Interviewer: How does a binder hold on to a surface where acidic side chains lie among hydrophobic patches? Covering the patches releases water, but burying a charge without a partner is costly. That is the problem on this largely beta-stranded site of 6732_t:CDS:1, a protein from Dentiscutata erythropus.

The target sequence is: MPSTISTICYITDHQENAINNDLSIVKAAGITCLRTNDVNLNVLLIAFYSNNQQNMVSFSTEDVLLVTGKFHFIEEQDDDGNSYPILKITLTDAVPLNIDPVNLPKFPLLINMTAVALENAEINQTDIVILIETKDYMDQDNVVQTFRSYHLTNAQHLTRISTTVKRGSVMFISGELIMVDETFIIHLRTSTDKSNTVEKAESYSKSKNRPKVTDLAKNTLNQETSNASTFQGY

The starting minibinder, 83 residues long, is: MKELFAKMSRKERRAFRQFLFAVKRLIKRGRSDDETLKRRARKAFEIFLKQHGFKNPDELREFFEAFLKEELKEKKDERARKR

Predicted structure:
């Protein structure tokens, strides 16, 4: 159940190295412009190309891409000790966009993941907060990430689900990563809990059992009439 | 440097520092010649400026150019020290 991200980035560096006659690795760097924070986020991209398989479209320095892939955050420090997040993406898809790089749009970091609630949902007057954990295999290692996630309490469809969330609940979520005070949090757009008895939601991690985009669209339409904070990416 | 940052909000300072770190990474890891690296960094700066409504963009540009020159000099010095 990999944590996946989609965003638009400008490619600033591109290096390809052959591993053998049939495989090569592209390591690229880029920037993305965060919609909600007016911050350019550093992105590292890894892509695998094989002579024996259909590959993603090749790309180069100076391209503007819509990228999708598995993600995790790493941090680096400058010489003064300031820490900066870097978004690392193992690409599964890349789509070149015909956009002049100087017109790089501010675009949301759109995510989908399977997560485990670390605590019962915290129900506040205006919002509901769920602390979550993901475990994903990336970079030849198991990567554990924790996020605070939230939605407005008046988002009734989400609230009905979130009020049943307990420590250990398995959730299929989608939303937007936003940066607040140098920390990334998830603004929830959809959530499906483990109480879905028809599928016994935790029984399969195959992609076709994951929450569908149509569920997100339904929730988003309902929220658009009540509050802009639930669907800002458009 | 101090005077420039004092004119900026906390949000603006954070954004600019993060951008400068992105440029530092671009220069440090880049394998292209200095003119190519400068061109890429300058394009990234124009993207940054367009995304933000800074009140004194000419001062930021002046600072950025000095920063870029220093980072390229530092990279060159590191190469000379190693070989």
């Amino acid at each position: 159940m990999p944590s996946t991200i989609s965003t638009i980035c400008y490619i600033t560096d591109h290096q390809e190295n052959a591993i053998n006659n049939d495989l090569s690795i592209v390591k690229a760097a880029g920037i993305t412009c965060l919609r909600t924070n007016d911050v350019n986020l550093n992105v590292l991209l890894i892509a695998f190309y094989s002579n024996n398989q259909q590959n993603m479209v090749s790309f180069s320095t100076e391209d503007v891409l819509l990228v999708t892939g598995k993600f995790h955050f790493i941090e680096e420090q400058d010489d003064d000790g300031n820490s900066y997040p870097i978004l690392k993406i193992t690409l599964t898809d890349a789509v070149p966009l015909n956009i002049d790089p100087v017109n790089l749009p501010k675009f949301p970091l759109l995510i989908n993941m399977t997560a485990v609630a670390l605590e019962n949902a915290e129900i506040n007057q205006t919002d509901i907060v769920i602390l979550i954990e993901t475990k994903d295999y990336m970079d030849q290692d198991n990567v554990v990430q924790t996020f605070r996630s939230y939605h407005l309490t008046n988002a009734q469809h989400l609230t009905r689900i979130s009020t049943t969330v307990k420590r250990g609940s398995v959730m299929f979520i989608s939303g937007e990563l936003i940066m607040v005070d140098e920390t990334f949090i998830i603004h929830l757009r959809t959530s499906t809990d483990k109480s879905n008895t028809v599928e016994k939601a935790e029984s399969y991690s195959k992609s076709k059992n994951r929450p569908k985009v149509t569920d997100l669209a339904k929730n988003t339409l309902n929220q658009e009439t009540s509050n802009a904070s639930t669907f800002q990416g458009y | 440097m101090k005077e420039l940052f004092a004119k900026m909000s906390r949000k603006e300072r954070r954004a600019f520092r993060q951008f400068l770190f992105a440029v530092k990474r671009l220069i440090k890891r880049g394998r292209s010649d200095d003119e190519t690296l400068k061109r890429r960094a300058r394009k990234a700066f124009e993207i940054f400026l367009k995304q933000h409504g800074f009140k004194n963009p000419d001062e930021l540009r002046e600072f950025f150019e000095a920063f870029l020159k220093e980072e390229l000099k530092e990279k060159k010095d590191e190469r000379a020290r190693k070989r």

Designer: The binder meets that surface mainly with its second and third helices. All structures and binding changes here are computed predictions, not experimental observations. Each mutant is built on the incumbent, the best design so far, and compared with it.

Interviewer: Would p.Phe19Tyr strengthen the binder's grip?

Designer: No, the predicted grip weakens. Binder Phe19, on helix 2, only grazes target Asn40, and with tyrosine there is no reliable bound arrangement. The added hydroxyl may be hard to accommodate, but so faint a contact doesn't establish why.

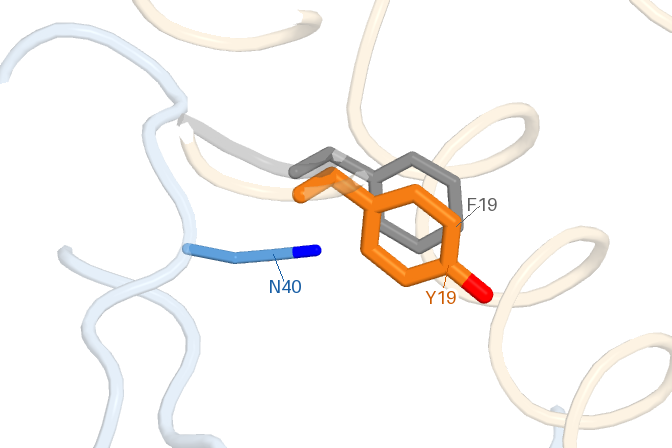
The replacement p.Phe19Tyr beside target Asn40, with the old side chain gray, the new one orange and the target blue. Only one of the repeated predictions is pictured each time, with dashes for its possible hydrogen bonds; only those that persist from model to model count as bonds in the text.

Interviewer: Is p.Arg14Phe worth synthesizing if I want tighter binding?

Designer: Likely so: predicted binding improves, and it becomes the incumbent. Binder Arg14, on helix 2, forms salt bridges with target Asp181 and Glu182. Phenylalanine instead rests against target Met179 and Glu182, while binder Arg10 picks up a bridge to that glutamate. The binder plausibly gains hydrophobic contact while still answering the nearby charge.

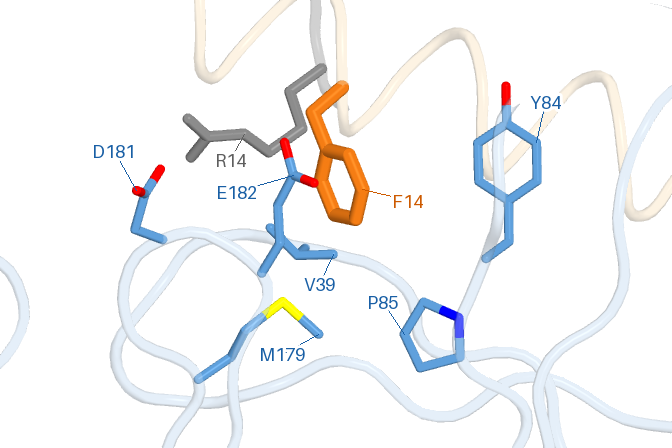
The replacement p.Arg14Phe near target Met179, Asp181 and Glu182.

Interviewer: Hypothetically, would p.Phe14Ala make binding worse or better?

Designer: Worse, by prediction. Alanine loses the ring's contacts with target Met179 and Glu182 and makes no lasting ones of its own. Binder Arg10 also loses its bridge to target Glu182. A methyl group seems too short to reach this patch.

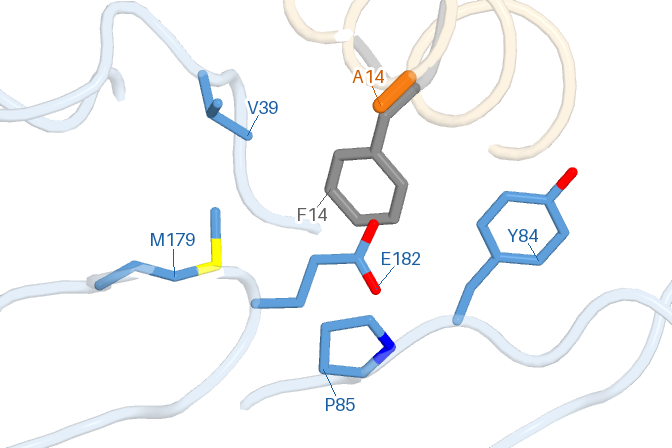
The replacement p.Phe14Ala with target Val39, Met179 and Glu182.

Interviewer: Would p.Phe14Ser tighten the hold?

Designer: No, the modelled hold is far weaker, with no dependable placement on the target. Serine is small and polar, so it probably cannot replace the ring against target Met179. The binder keeps Phe14.

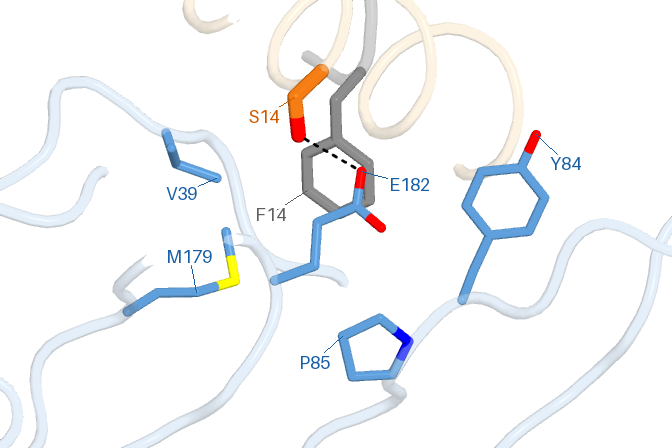
The replacement p.Phe14Ser with target Pro85, Met179 and Glu182.

Interviewer: Is p.Lys24Phe worth making for tighter binding?

Designer: No, it is expected to bind far worse. Binder Lys24, on helix 2, pairs with Asp79 in a target loop, whereas the mutant has no convincing docked structure. A greasy ring may be unwelcome beside that carboxylate, though I can't separate this from losing the charge.

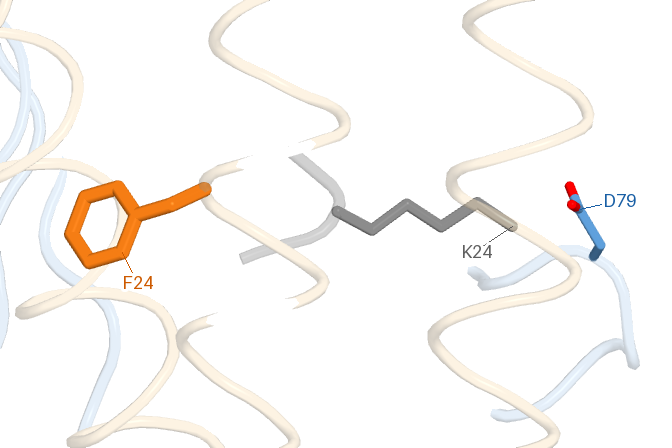
The replacement p.Lys24Phe near target Asp79, with the mutant laid onto the earlier design's pose.

Interviewer: Would p.Gln51Met leave the binder better or worse?

Designer: Neither: predicted binding is about the same, so the incumbent stays. Binder Gln51, on helix 3, touches target Cys33 and hydrogen-bonds to the backbone of target Leu104. Methionine gives up that bond and lies against target Cys33, Asp38 and Val39. The extra packing may roughly repay the loss.

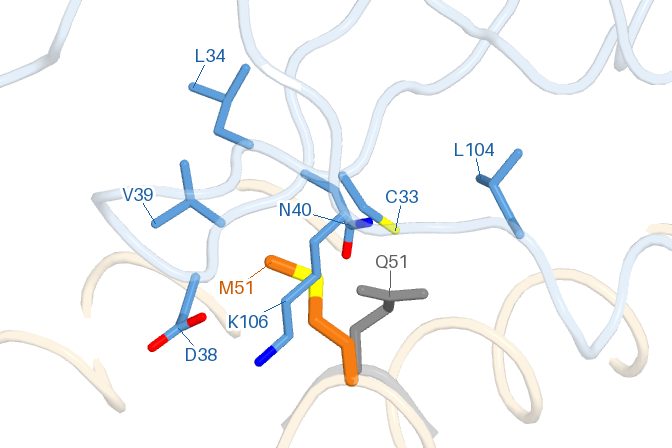
The replacement p.Gln51Met among target Cys33, Asp38, Val39 and Leu104.

Interviewer: Would p.Lys11Asn strengthen binding?

Designer: Yes, in the prediction, and it is carried forward. Binder Lys11, on helix 2, has no steady partner, while asparagine brushes target Asn37 and Val39. Binder Arg10, Phe21 and Ile47 gain contacts with target Asp181, Ile86 and Val102, respectively. Meanwhile, binder Arg17 and Gln18 leave target Tyr84, and binder Lys24 loses its salt bridge, so that bridge appears dispensable. The benefit may come from the interface resettling, since asparagine's own contacts explain little.

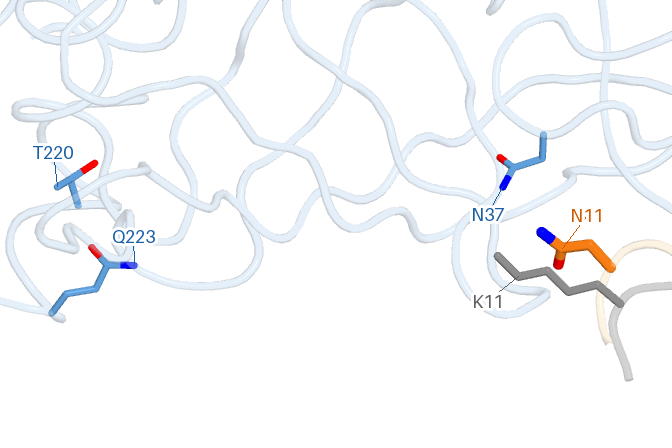
The replacement p.Lys11Asn with target Asn37, Thr220 and Gln223.

Interviewer: Does p.Ile47Val merit synthesis?

Designer: Likely yes: computed binding improves, making it the incumbent. Binder Ile47, on helix 3, sits against target Tyr10, Pro101, Val102 and Leu104. Valine, one carbon smaller, keeps these except Val102. Binder Arg25 gains packing with target Leu44 and Glu76, and binder Leu26 with target Asp13, although bridges to target Glu182 and Glu62 and the Ile86 contact disappear. Perhaps the smaller side chain lets both helices seat better.

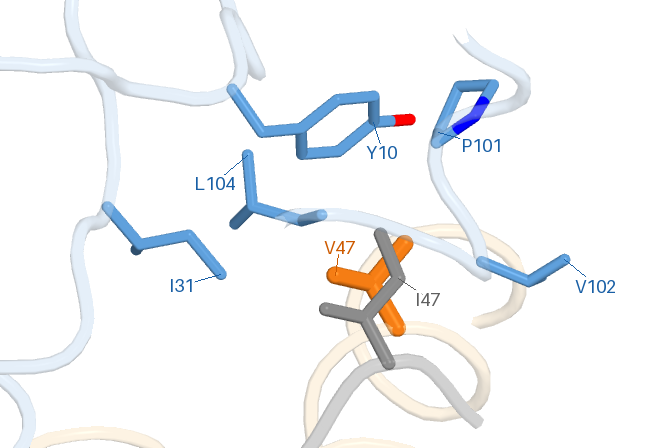
The replacement p.Ile47Val beside target Tyr10, Pro101, Val102 and Leu104.

Interviewer: Suppose p.Arg25Gln and p.Gln51Glu come together. Worse or better?

Designer: Far worse, the prediction says, and no credible complex emerges. In the incumbent, Arg25 on helix 2 touches target Leu44 and bridges to Glu76, while binder Gln51 meets target Cys33, Asn40 and Lys106. Removing a positive charge and adding a negative one probably suits this acidic surface poorly, but neither replacement can be blamed alone.

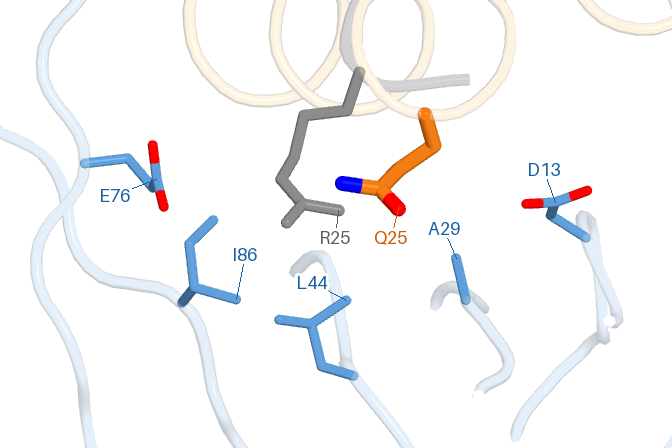
The replacement p.Arg25Gln near target Leu44, Glu76 and Ile86.

Interviewer: Would p.Phe14Ile with p.Arg29Met improve the grip?

Designer: No, the modelled grip is much weaker. Isoleucine keeps target Glu182 but loses Val39 and Met179. Binder Arg29, on helix 2, has a salt bridge to target Glu76 and a backbone hydrogen bond with Gln15, whereas methionine merely skims target Asp13 and Gln15. Binder Arg25 and Leu26 lose packing too, though binder Arg17 regains target Tyr84. Either replacement, or both, could be responsible.

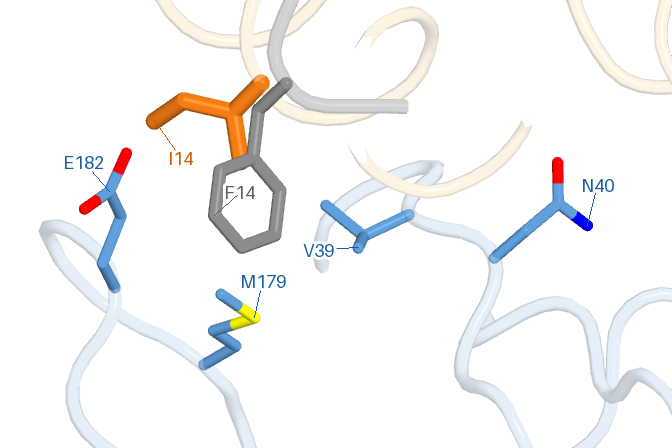
The replacement p.Phe14Ile with target Val39, Met179 and Glu182.

Interviewer: Should I synthesize p.Gln18Thr for tighter binding?

Designer: No, its predicted binding is far worse. Binder Gln18, on helix 2, makes a backbone hydrogen bond with target Asn42 and leans on Pro85. With threonine, the binding position is uncertain. Its shorter, branched side chain may lack the reach, and it is also less favorable in helices.

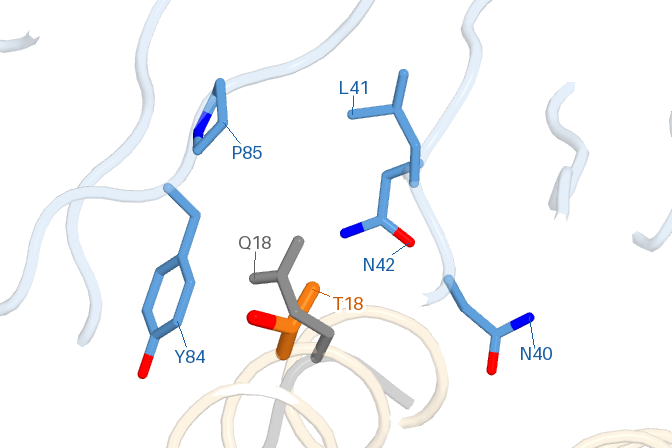
The replacement p.Gln18Thr near target Asn42, Tyr84 and Pro85.

Interviewer: And would p.Gln18Glu be better or worse?

Designer: Far worse as modelled, again without a trustworthy complex, so the binder retains Gln18. Glutamate has glutamine's reach, so length alone seems insufficient beside target Asn42 and Pro85. Together, these mutants suggest a preference for a long, neutral side chain able to donate a hydrogen bond.

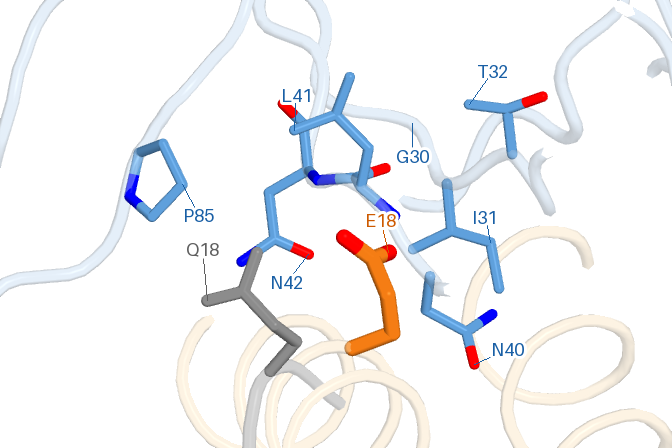
The replacement p.Gln18Glu near target Asn40, Asn42 and Pro85, with the mutant laid onto the earlier design's pose.

Interviewer: Would p.Phe14Trp plus p.Phe48Val strengthen the hold?

Designer: Yes, the computed hold is stronger, and both enter the incumbent. Tryptophan keeps target Val39, Met179 and Glu182 and adds Pro85 and Phe184. On helix 3, binder Phe48 presses against target Asn40, while valine only lightly meets that residue and target Ile31. Binder Arg10 regains its bridge to target Glu182, and binder Gln51 trades its hydrogen bond with target Asn40 for bonds to the backbone of Val102 and Leu104. The larger ring plausibly covers its hydrophobic patch more fully, but the credit belongs to the pair.

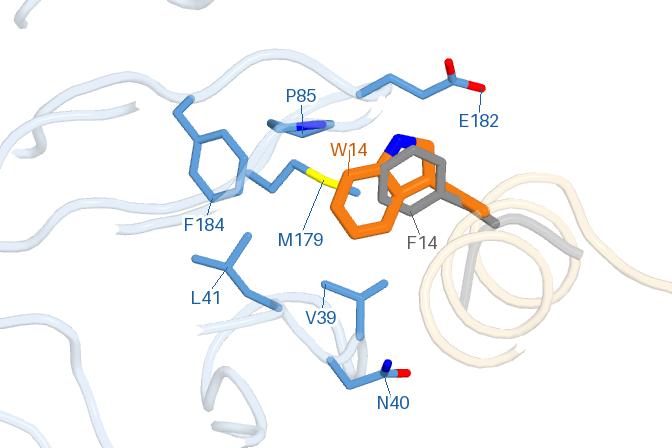
The replacement p.Phe14Trp among target Val39, Pro85, Met179, Glu182 and Phe184.

Interviewer: Is a mutant with p.Phe21His and p.Ala44Gln worth making?

Designer: No, it is expected to bind much worse, and its placement is unresolved. Binder Phe21, on helix 2, lies across target Glu76, Asp78 and Tyr84. Binder Ala44, on helix 3, just reaches target Tyr10, Thr12 and Ile31. Histidine might weaken the packing and glutamine might crowd its neighbors, but this mutant cannot distinguish those effects.

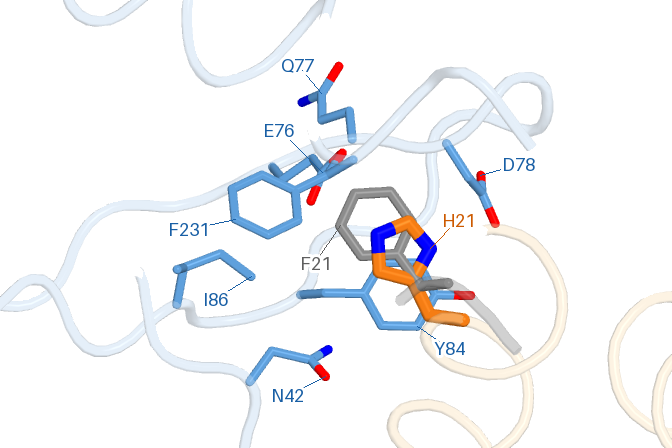
The replacement p.Phe21His beside target Glu76, Asp78 and Tyr84.

Interviewer: Would p.Phe21His alone make binding worse or better?

Designer: Far worse by prediction, so it is damaging by itself and the incumbent stands. Histidine loses target Glu76 and Asp78 and scarcely reaches Tyr84. Binder Arg10 and Arg29 lose bridges to target Asp181 and Glu76, and binder Arg25 leaves target Leu44. The larger, nonpolar phenyl ring may help position the whole helix.

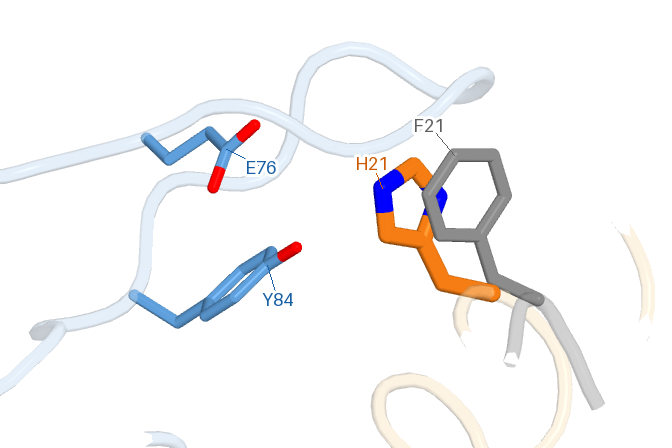
The replacement p.Phe21His with target Glu76 and Tyr84, with the old binder laid onto the new pose.

Interviewer: Would p.His52Thr strengthen the grip?

Designer: Yes, predicted binding strengthens, and the replacement is kept. Binder His52, on helix 3, contacts target Asp38 and Val39, with hydrogen bonds to the Asp38 backbone and to Asn40. Threonine only grazes target Asp38 and Asn40. Binder Phe19 and Lys50 gain packing with target Ile31 and Val102, while binder Asn11 loses a hydrogen bond to target Asn37 and binder Arg25 loses target Leu44. The local contacts don't explain the gain, though a smaller residue may allow a closer fit elsewhere.

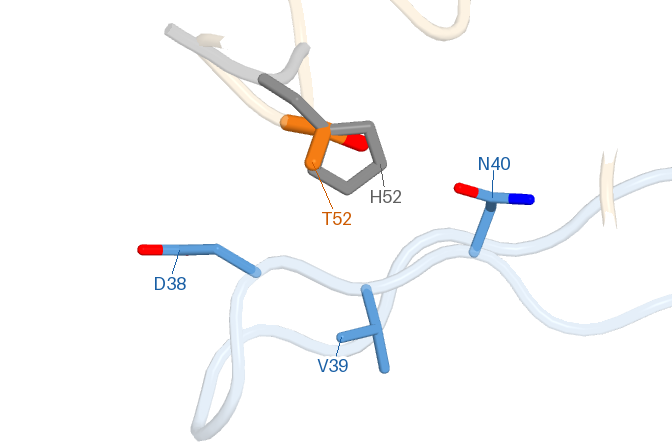
The replacement p.His52Thr near target Asp38, Val39 and Asn40.

Interviewer: Which design is best overall?

Designer: The one carrying p.Lys11Asn, p.Arg14Trp, p.Ile47Val, p.Phe48Val and p.His52Thr. It is predicted to bind far better than the start, with a confidently modelled interface.

Its sequence is: MKELFAKMSRNERWAFRQFLFAVKRLIKRGRSDDETLKRRARKAFEVVLKQTGFKNPDELREFFEAFLKEELKEKKDERARKR

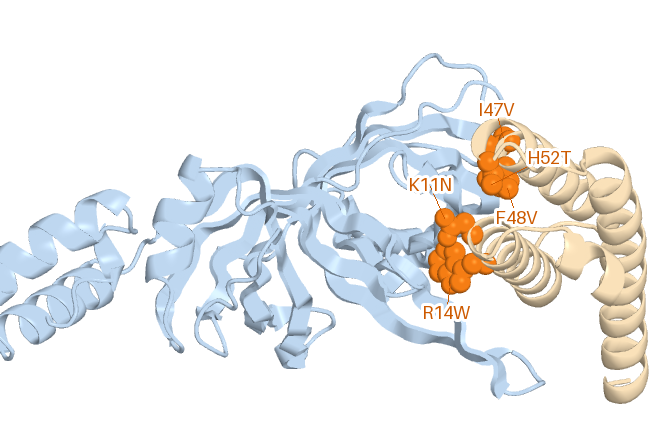
The final complex, with the target pale blue, the binder pale orange and side chains that differ from the start as orange spheres.

Interviewer: What does this target want from a binder?

Designer: On helix 2, the predictions favor a large aromatic at position 14 against the target's Met179 patch, glutamine at 18 beside target Asn42, and phenylalanine at 21 against target Tyr84. Positive side chains accompany them, with binder Arg10 pairing with target Asp181, and binder Arg25 and Arg29 with target Glu76.

On helix 3, they favor modest size: valine at 47 against target Tyr10 and Pro101, threonine at 52, and valine at 48, though that is supported only alongside binder Trp14. Position 51 accepts glutamine or methionine. Back on helix 2, asparagine is preferred to lysine at 11.

They argue against small residues at binder position 14, threonine or glutamate at 18, tyrosine at 19, histidine at 21 and phenylalanine at 24. Stripping the arginines that face target Glu76 also looks risky, although that evidence comes only from paired replacements.